# Nanobody recognition of a plasmid stabilization system protein

The target is a plasmid stabilization system protein from the Terrabacteria group.

Target sequence: MTFQVEITPIAEAQIEQAYRWYRERNPEFADRWFRGLMNTIATLQEKPQRCALAVEHEIFPEEVRQLLYGKAKNVYRVLFAIRDDTVYVLYVRHSSQAPLTLNDVEELRGGI

Starting nanobody, numbered sequentially along the chain: EVQLVESGGGLVQAGGSLRLSCVASGITKGINFMAWYRQPPGNERDWVATILRRLPYDADSVKGRFTVSRDNAKNTLYLQMNSLEPEDTATYYCWDMNRNIWGQGTLVTVSS

In silico complex, binder last:
């Protein structure tokens, strides 16, 4: 089964924030990072259930899985849910950030 | 079934302009998570520009010269290419990352 992939507003804002941070420091790396992230997210169209549950999955009313992207100190967690034939990318967070809490989720939803 | 058809390529002199179109038949949610890539002769496909969800992102090599945009009423992704250089010679491809499908490509040749 092939899934469609959708990016949520929260995930887009997180991607933009990271891209802008890299762009200010190294545009060539920022472009490679963005291209690689998009390619990685696109892989979720096949067998997205191969990805393990996110560390903080228990705070969500549905299964939230994570896909890792990057190397060394530039590793990101792509948090997503599978709903019918569609994968929704919910969050994109640097691996150094603490796992999401319910309060974090409420603030992110309110800040959009 | 979604299909992508690029058009607008051709031969143009350096300094000239072209506008490429990618018509995405069969989509119902508008243009998002779609990109332009290009493949120069004898080289790999390289990223040009993306509309992720709402915001455009463009590679540093084309910044200020190329503009990606969309018309959701026509289900069309555009690439406006200005100040073309011989190095821009390539086959330009449209990519729908939601569904991981590519168009057939349109050839752009920039003569000096």
């Amino acid at each position: 089964m092939t899934f469609q992939v959708e990016i949520t507003p929260i995930a887009e804002a997180q991607i933009e924030q990271a891209y802008r941070w890299y762009r200010e420091r190294n545009p060539e790396f920022a472009d490679r990072w963005f291209r690689g992230l998009m390619n990685t997210i696109a892989t979720l169209q096949e067998k997205p259930q191969r990805c393990a549950l996110a560390v903080e999955h228990e705070i969500f009313p549905e299964e939230v899985r994570q896909l890792l992207y990057g190397k060394a100190k530039n590793v990101y967690r792509v948090l997503f849910a599978i709903r019918d034939d569609t994968v929704y990318v919910l969050y994109v967070r640097h691996s150094s950030q603490a796992p999401l809490t319910l309060n974090d989720v409420e603030e992110l939803r309110g800040g959009i | 079934e979604v299909q992508l058809v690029e058009s607008g390529g051709g031969l143009v002199q350096a300094g000239g302009s072209l506008r490429l179109s990618c018509v995405a038949s069969g989509i119902t949610k508008g243009i998002n998570f779609m990109a332009w890539y290009r493949q120069p002769p004898g080289n790999e496909r390289d990223w040009v520009a993306t509309i992720l969800r709402r915001l455009p992102y463009d590679a540093d090599s084309v910044k200020g010269r190329f503009t990606v945009s969309r018309d959701n009423a026509k289900n069309t992704l555009y690439l406006q290419m200005n100040s073309l250089e011989p190095e821009d010679t390539a086959t330009y491809y449209c990519w729908d990352m939601n569904r991981n499908i590519w168009g057939q490509g349109t050839l752009v040749t920039v003569s000096s």

All structures and binding effects described here are inferred by computation, and none has been observed experimentally.

## CDR2 and the target's first helix

The first design carries Y57H, replacing a CDR2 tyrosine that lies against target E16, Y19 and F34. The predicted verdict for binding is severe impairment. No reliable pose emerges, perhaps because the smaller, more polar histidine covers this partly aromatic patch poorly.

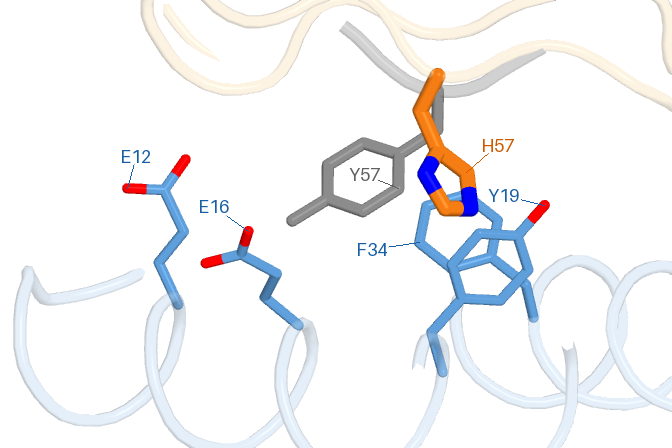
Y57H overlaid on the parent's pose near target E12, E16, Y19 and F34, with the old side chain gray, the new one orange and target residues blue. Only one of the repeated predictions is pictured each time, with dashes for its possible hydrogen bonds; the discussion ignores those that don't recur across predictions.

R54K alters a CDR2 residue whose backbone hydrogen-bonds to target E12. Modelled binding holds steady against the parent, still the starting nanobody. Lysine keeps the bond, as expected of a main-chain interaction, but is not carried forward.

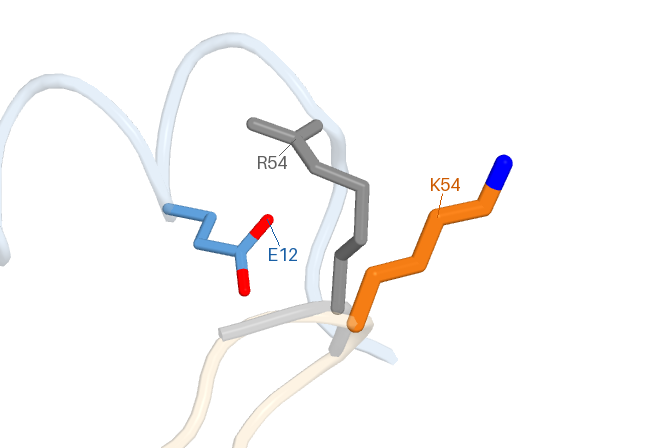
R54K beside target E12.

## CDR1 and CDR3 along the target's first strand

The next design pairs F33T with N98S. In CDR1, F33 rests on target V5, I7, M38 and I41, while N98 in CDR3 hydrogen-bonds to the V5 backbone. In silico, the pair should raise affinity, and this design becomes the parent. S98 preserves the V5 bonds, and T33 only grazes target I7 and M38. Binder N32 now reaches target E6 and the I7 backbone, and binder K29 bonds to target T86. A smaller residue 33 may let CDR1 settle against the strand, although neither mutation is tested alone.

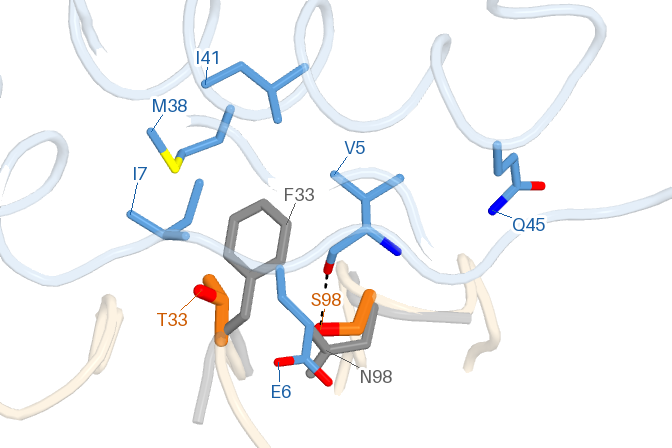
F33T and N98S with target V5, E6, I7, M38, I41 and Q45.

N32Y replaces the asparagine that touches target E6 and bonds to the I7 backbone. It makes for an essentially unchanged binder in the model and is not kept. Tyrosine retains the E6 contact without the hydrogen bond, suggesting that this bond is dispensable.

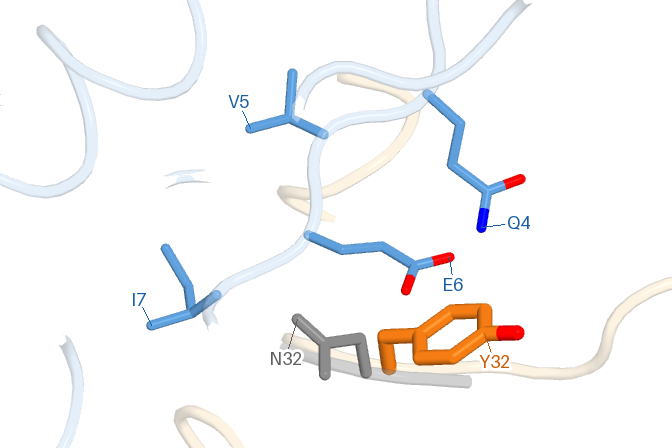
N32Y alongside target Q4, V5, E6 and I7.

K29L and R99L change two basic residues: K29 pairs with target D85 and bonds to T86, while R99 in CDR3 lies against and bonds to target Q4. When both are applied, predicted binding weakens. L29 makes no stable contact, L99 touches Q4 without bonding, and binder N32 loses its strand contacts. The lost polar interactions plausibly explain the decline, though their shares cannot be separated.

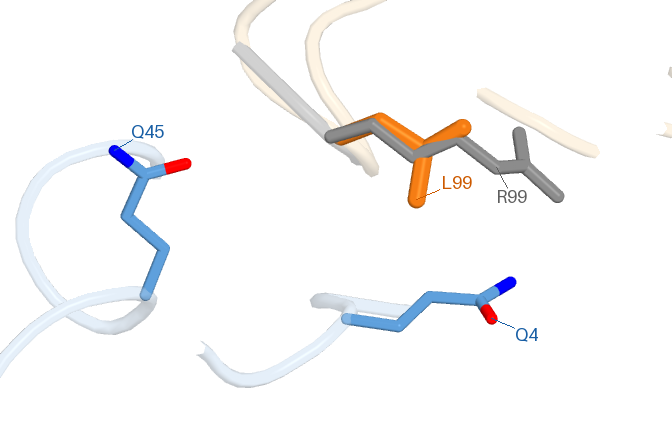
R99L with target Q4 and Q45.

## The hydrophobic center and its rim

T33I and L52R come next. Binder T33 brushes target I7 and M38, and L52 in CDR2 nestles among target I7, E12, I15 and M38. The computed verdict is a large impairment, with no dependable pose. Arginine in a mostly nonpolar site is a likely cause, since burying a charge is costly, but I33 may contribute.

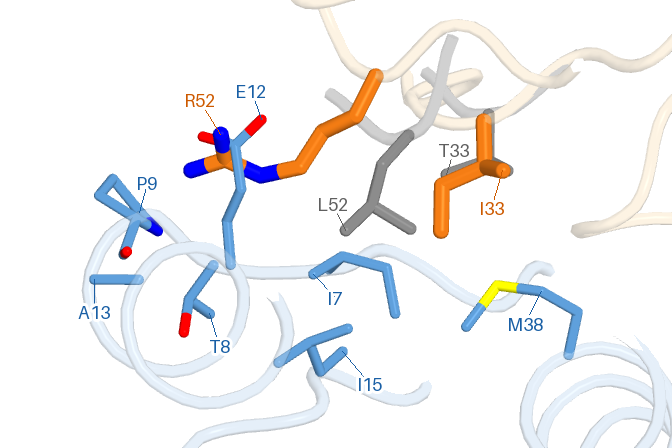
T33I and L52R overlaid on the parent's pose near target I7, E12, I15 and M38.

N100G removes a CDR3 side chain that touches and hydrogen-bonds to target Q45. Predicted binding stays level, and the parent is retained. Glycine scarcely reaches Q45, but the backbone of binder M97 gains a bond to it, possibly compensating.

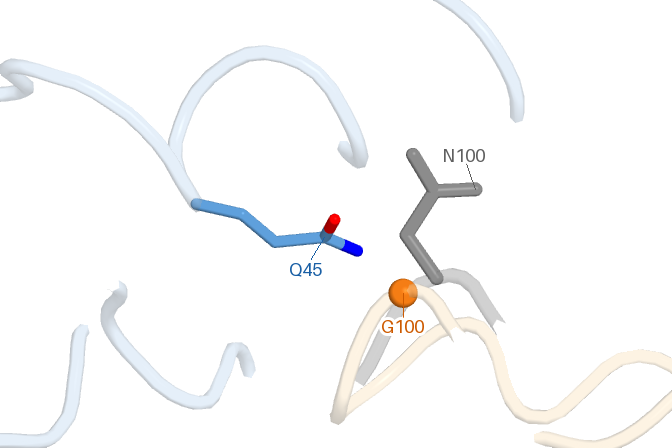
N100G beside target Q45.

Y57W is combined with W95M. In this parent, Y57 contacts target Y19 and F34, and W95 in CDR3 covers target M38 and A42. In silico, affinity should fall sharply, and the complex cannot be placed with confidence. Tryptophan may crowd position 57, or methionine may fail to replace the broad ring at 95.

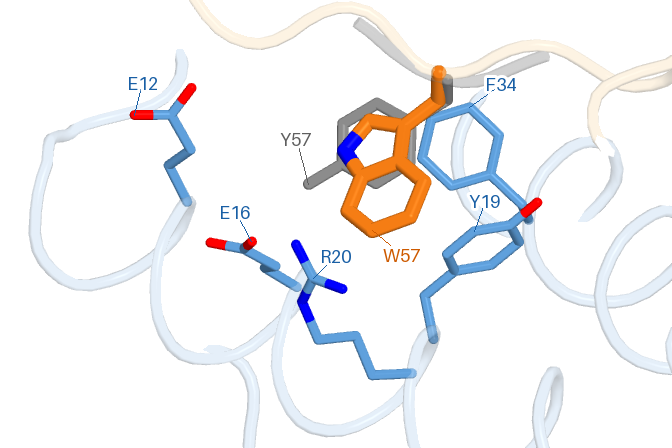
Y57W overlaid on the parent's pose near target E16, Y19 and F34.

M97W enlarges a CDR3 residue lying on target I7, M38, I41 and A42. The model yields a comparable binder, which is not adopted. Tryptophan adds contact with target V5 and hydrogen bonds to M38 and Q45, while binder W95 loses M38 and binder Y37 loses target R35. The groove apparently accepts more bulk, with gains offset nearby.

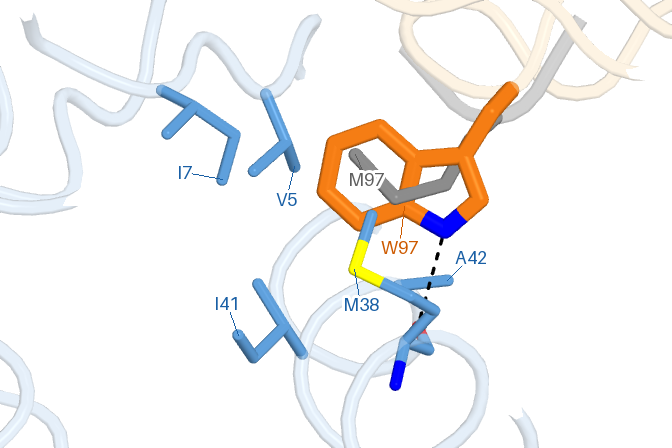
M97W among target V5, I7, M38, I41 and A42.

Y57E and R99N replace the tyrosine on target Y19 and F34 and the arginine on target Q4. With both applied, modelled binding weakens greatly, leaving no trustworthy pose. Glutamate would bring negative charge near target E16 and remove nonpolar surface, although the shorter residue 99 could also matter.

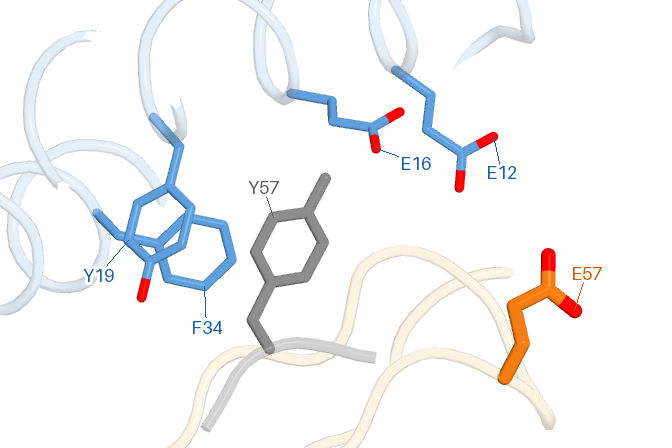
Y57E overlaid on the parent's pose near target E12, E16, Y19 and F34.

T33K changes only the threonine that skims target I7 and M38. The predicted verdict is severe impairment, again without a reliable pose. Since both phenylalanine and threonine are accommodated here, the difficulty is probably a charge at the edge of the hydrophobic patch.

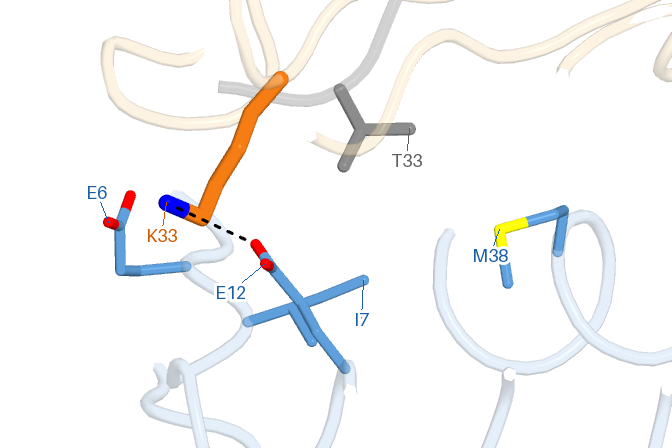
T33K near target E6, I7, E12 and M38.

## CDR2 and the helical glutamates

L55R replaces a CDR2 leucine that lies against target E12 and E16 and bonds to E12 through its backbone. Computed binding improves, and this design becomes the parent. Arginine forms salt bridges with both glutamates while still resting on E16, and binder L52 gains contact with target F34. Charge complementarity seems to outweigh the loss of CDR2 backbone bonds to E12.

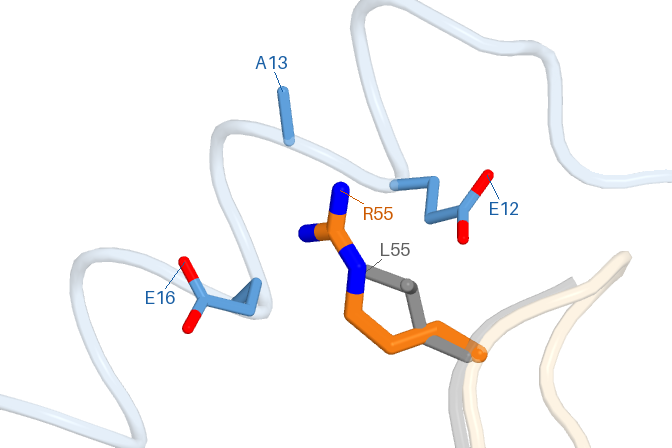
L55R with target E12, A13 and E16.

Y57E now appears with D58S. Binder Y57 contacts target E16, Y19 and F34, and the D58 backbone bonds to target R23. In silico, the pair should lower affinity substantially. E57 finds a salt bridge with target R20 but leaves F34 and sits close to the like-charged E16. The S58 backbone bonds to Y19 instead, and binder R55 loses its E12 bridge. Repulsion and lost packing are plausible causes, though D58S is not isolated.

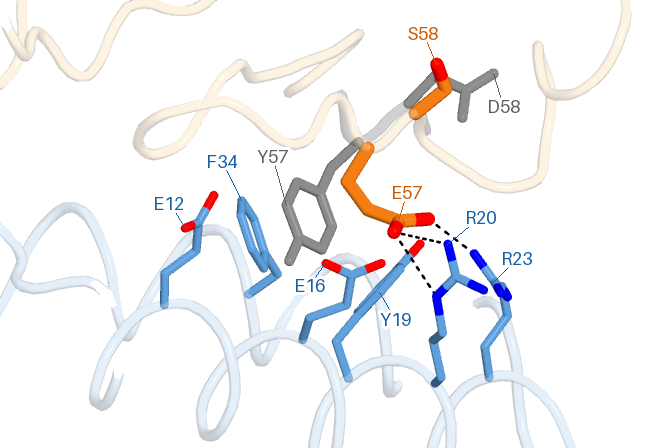
Y57E and D58S with target E16, Y19, R20, R23 and F34.

R53K is paired with N100Q. In CDR2, R53 stretches across target I7, T8 and P9 and forms a salt bridge with E12, while N100 touches target Q45. The result is a much worse predicted binder. K53 switches its bridge to target E6, binder N32 and L52 lose their hold on I7, and Q100 touches target A42 and Q45. Because position 100 tolerated glycine earlier, the lysine is the likelier cause, though this is unconfirmed.

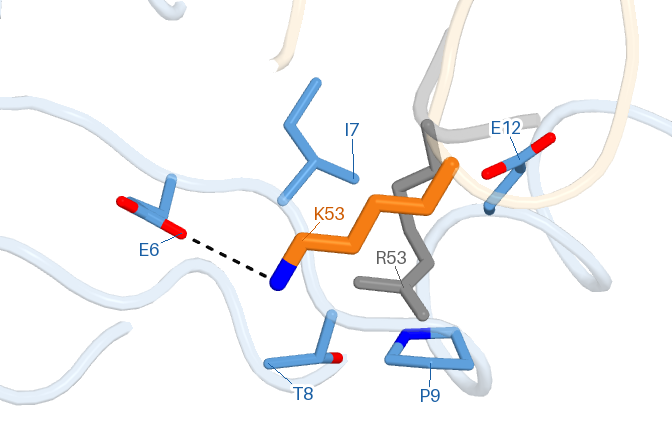
R53K with target E6, I7, T8, P9 and E12.

R54A shortens an arginine that now makes only marginal contact with target E12. Modelled binding persists unchanged, and the parent stays. Alanine has no stable target contact, and although binder R55 loses its E16 bridge, the result agrees with R54K in suggesting that this side chain contributes little.

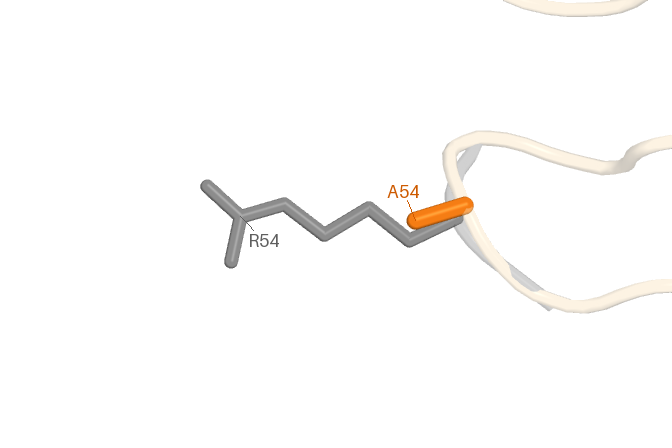
R54A, with no target residue close enough to be drawn.

## The strand edge and the neighboring helix

N32D and S98F alter both residues that hydrogen-bond to the target strand's backbone, N32 at I7 and S98 at V5. The predicted verdict is a large impairment. D32 disengages, F98 lies on target V5 and E6 without the V5 bonds, and binder R99 loses target Q4. The bulky ring may disrupt backbone pairing, and aspartate may be repelled by E6.

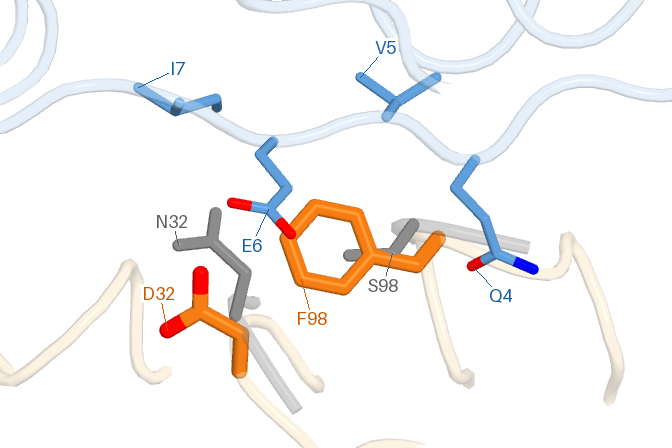
N32D and S98F along target Q4, V5, E6 and I7.

S98Q changes the serine bonded to target V5 on its own. Computed binding holds steady, and the mutation is not kept. Glutamine preserves the backbone pairing and packs against V5, although binder N32 loses its strand contacts. The main-chain bond thus appears to matter more than the choice of polar side chain.

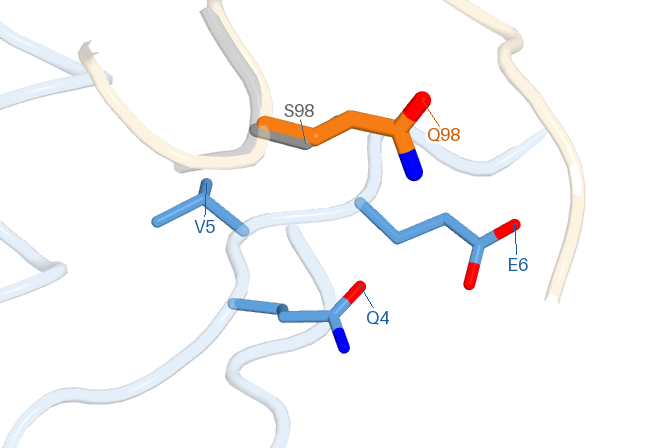
S98Q beside target Q4, V5 and E6.

N32E is combined with Y57L, replacing the asparagine at target E6 and I7 and the tyrosine on target E16, Y19 and F34. In silico, affinity should remain about the same, so the parent stands. E32 touches E6 despite their like charges, which argues against repulsion alone explaining the N32D design. L57 keeps E16 and F34, while binder W47 gains Y19. Position 57 may therefore need a suitably sized hydrophobic group more than an aromatic ring.

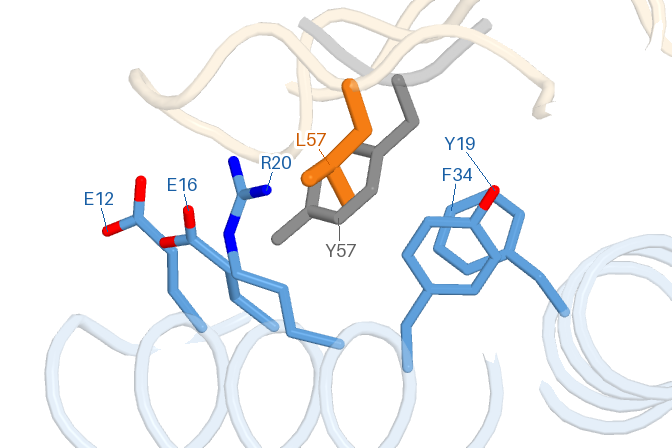
Y57L with target E16, Y19 and F34.

## What the target wants from a binder

The best design carries F33T, N98S and L55R. It has a confidently modelled interface and is predicted to bind far better than the starting nanobody.

Its sequence is: EVQLVESGGGLVQAGGSLRLSCVASGITKGINTMAWYRQPPGNERDWVATILRRRPYDADSVKGRFTVSRDNAKNTLYLQMNSLEPEDTATYYCWDMSRNIWGQGTLVTVSS

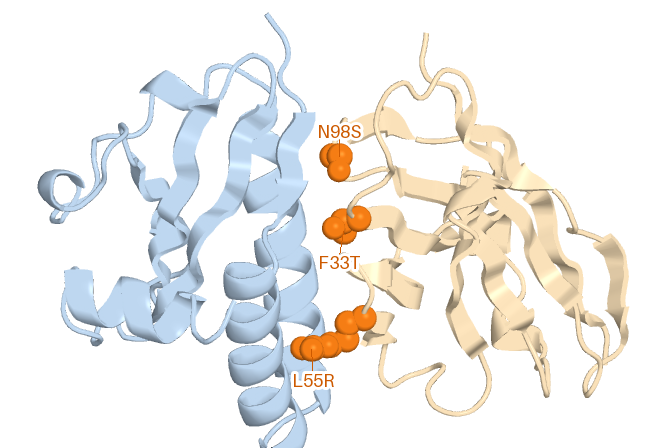
The whole final complex, with the target pale blue, the binder pale orange and side chains that differ from the start as orange spheres.

The predictions favor a hydrophobic center, with binder L52, W95 and M97 covering target I7, I15, F34, M38, I41 and A42, and tyrosine, or possibly leucine, at binder position 57. Framework residues, never varied here, extend the interface: W47 and T50 lie on target F34, while D46 and D60 pair with target R35 and R23.

Around this center, the models favor arginine at binder positions 53 and 55, facing target E12 and E16. Along the strand they favor threonine at 33 together with a polar residue at 98 that preserves backbone pairing with target V5, and retention of binder K29 and R99. Binder positions 32, 54 and 100 appear more permissive.

The clearest predicted liabilities are lysine at 33 and histidine at 57. Paired mutations also counsel against arginine at 52, lysine at 53, glutamate or tryptophan at 57, methionine at 95 and phenylalanine at 98, although their individual effects remain unresolved.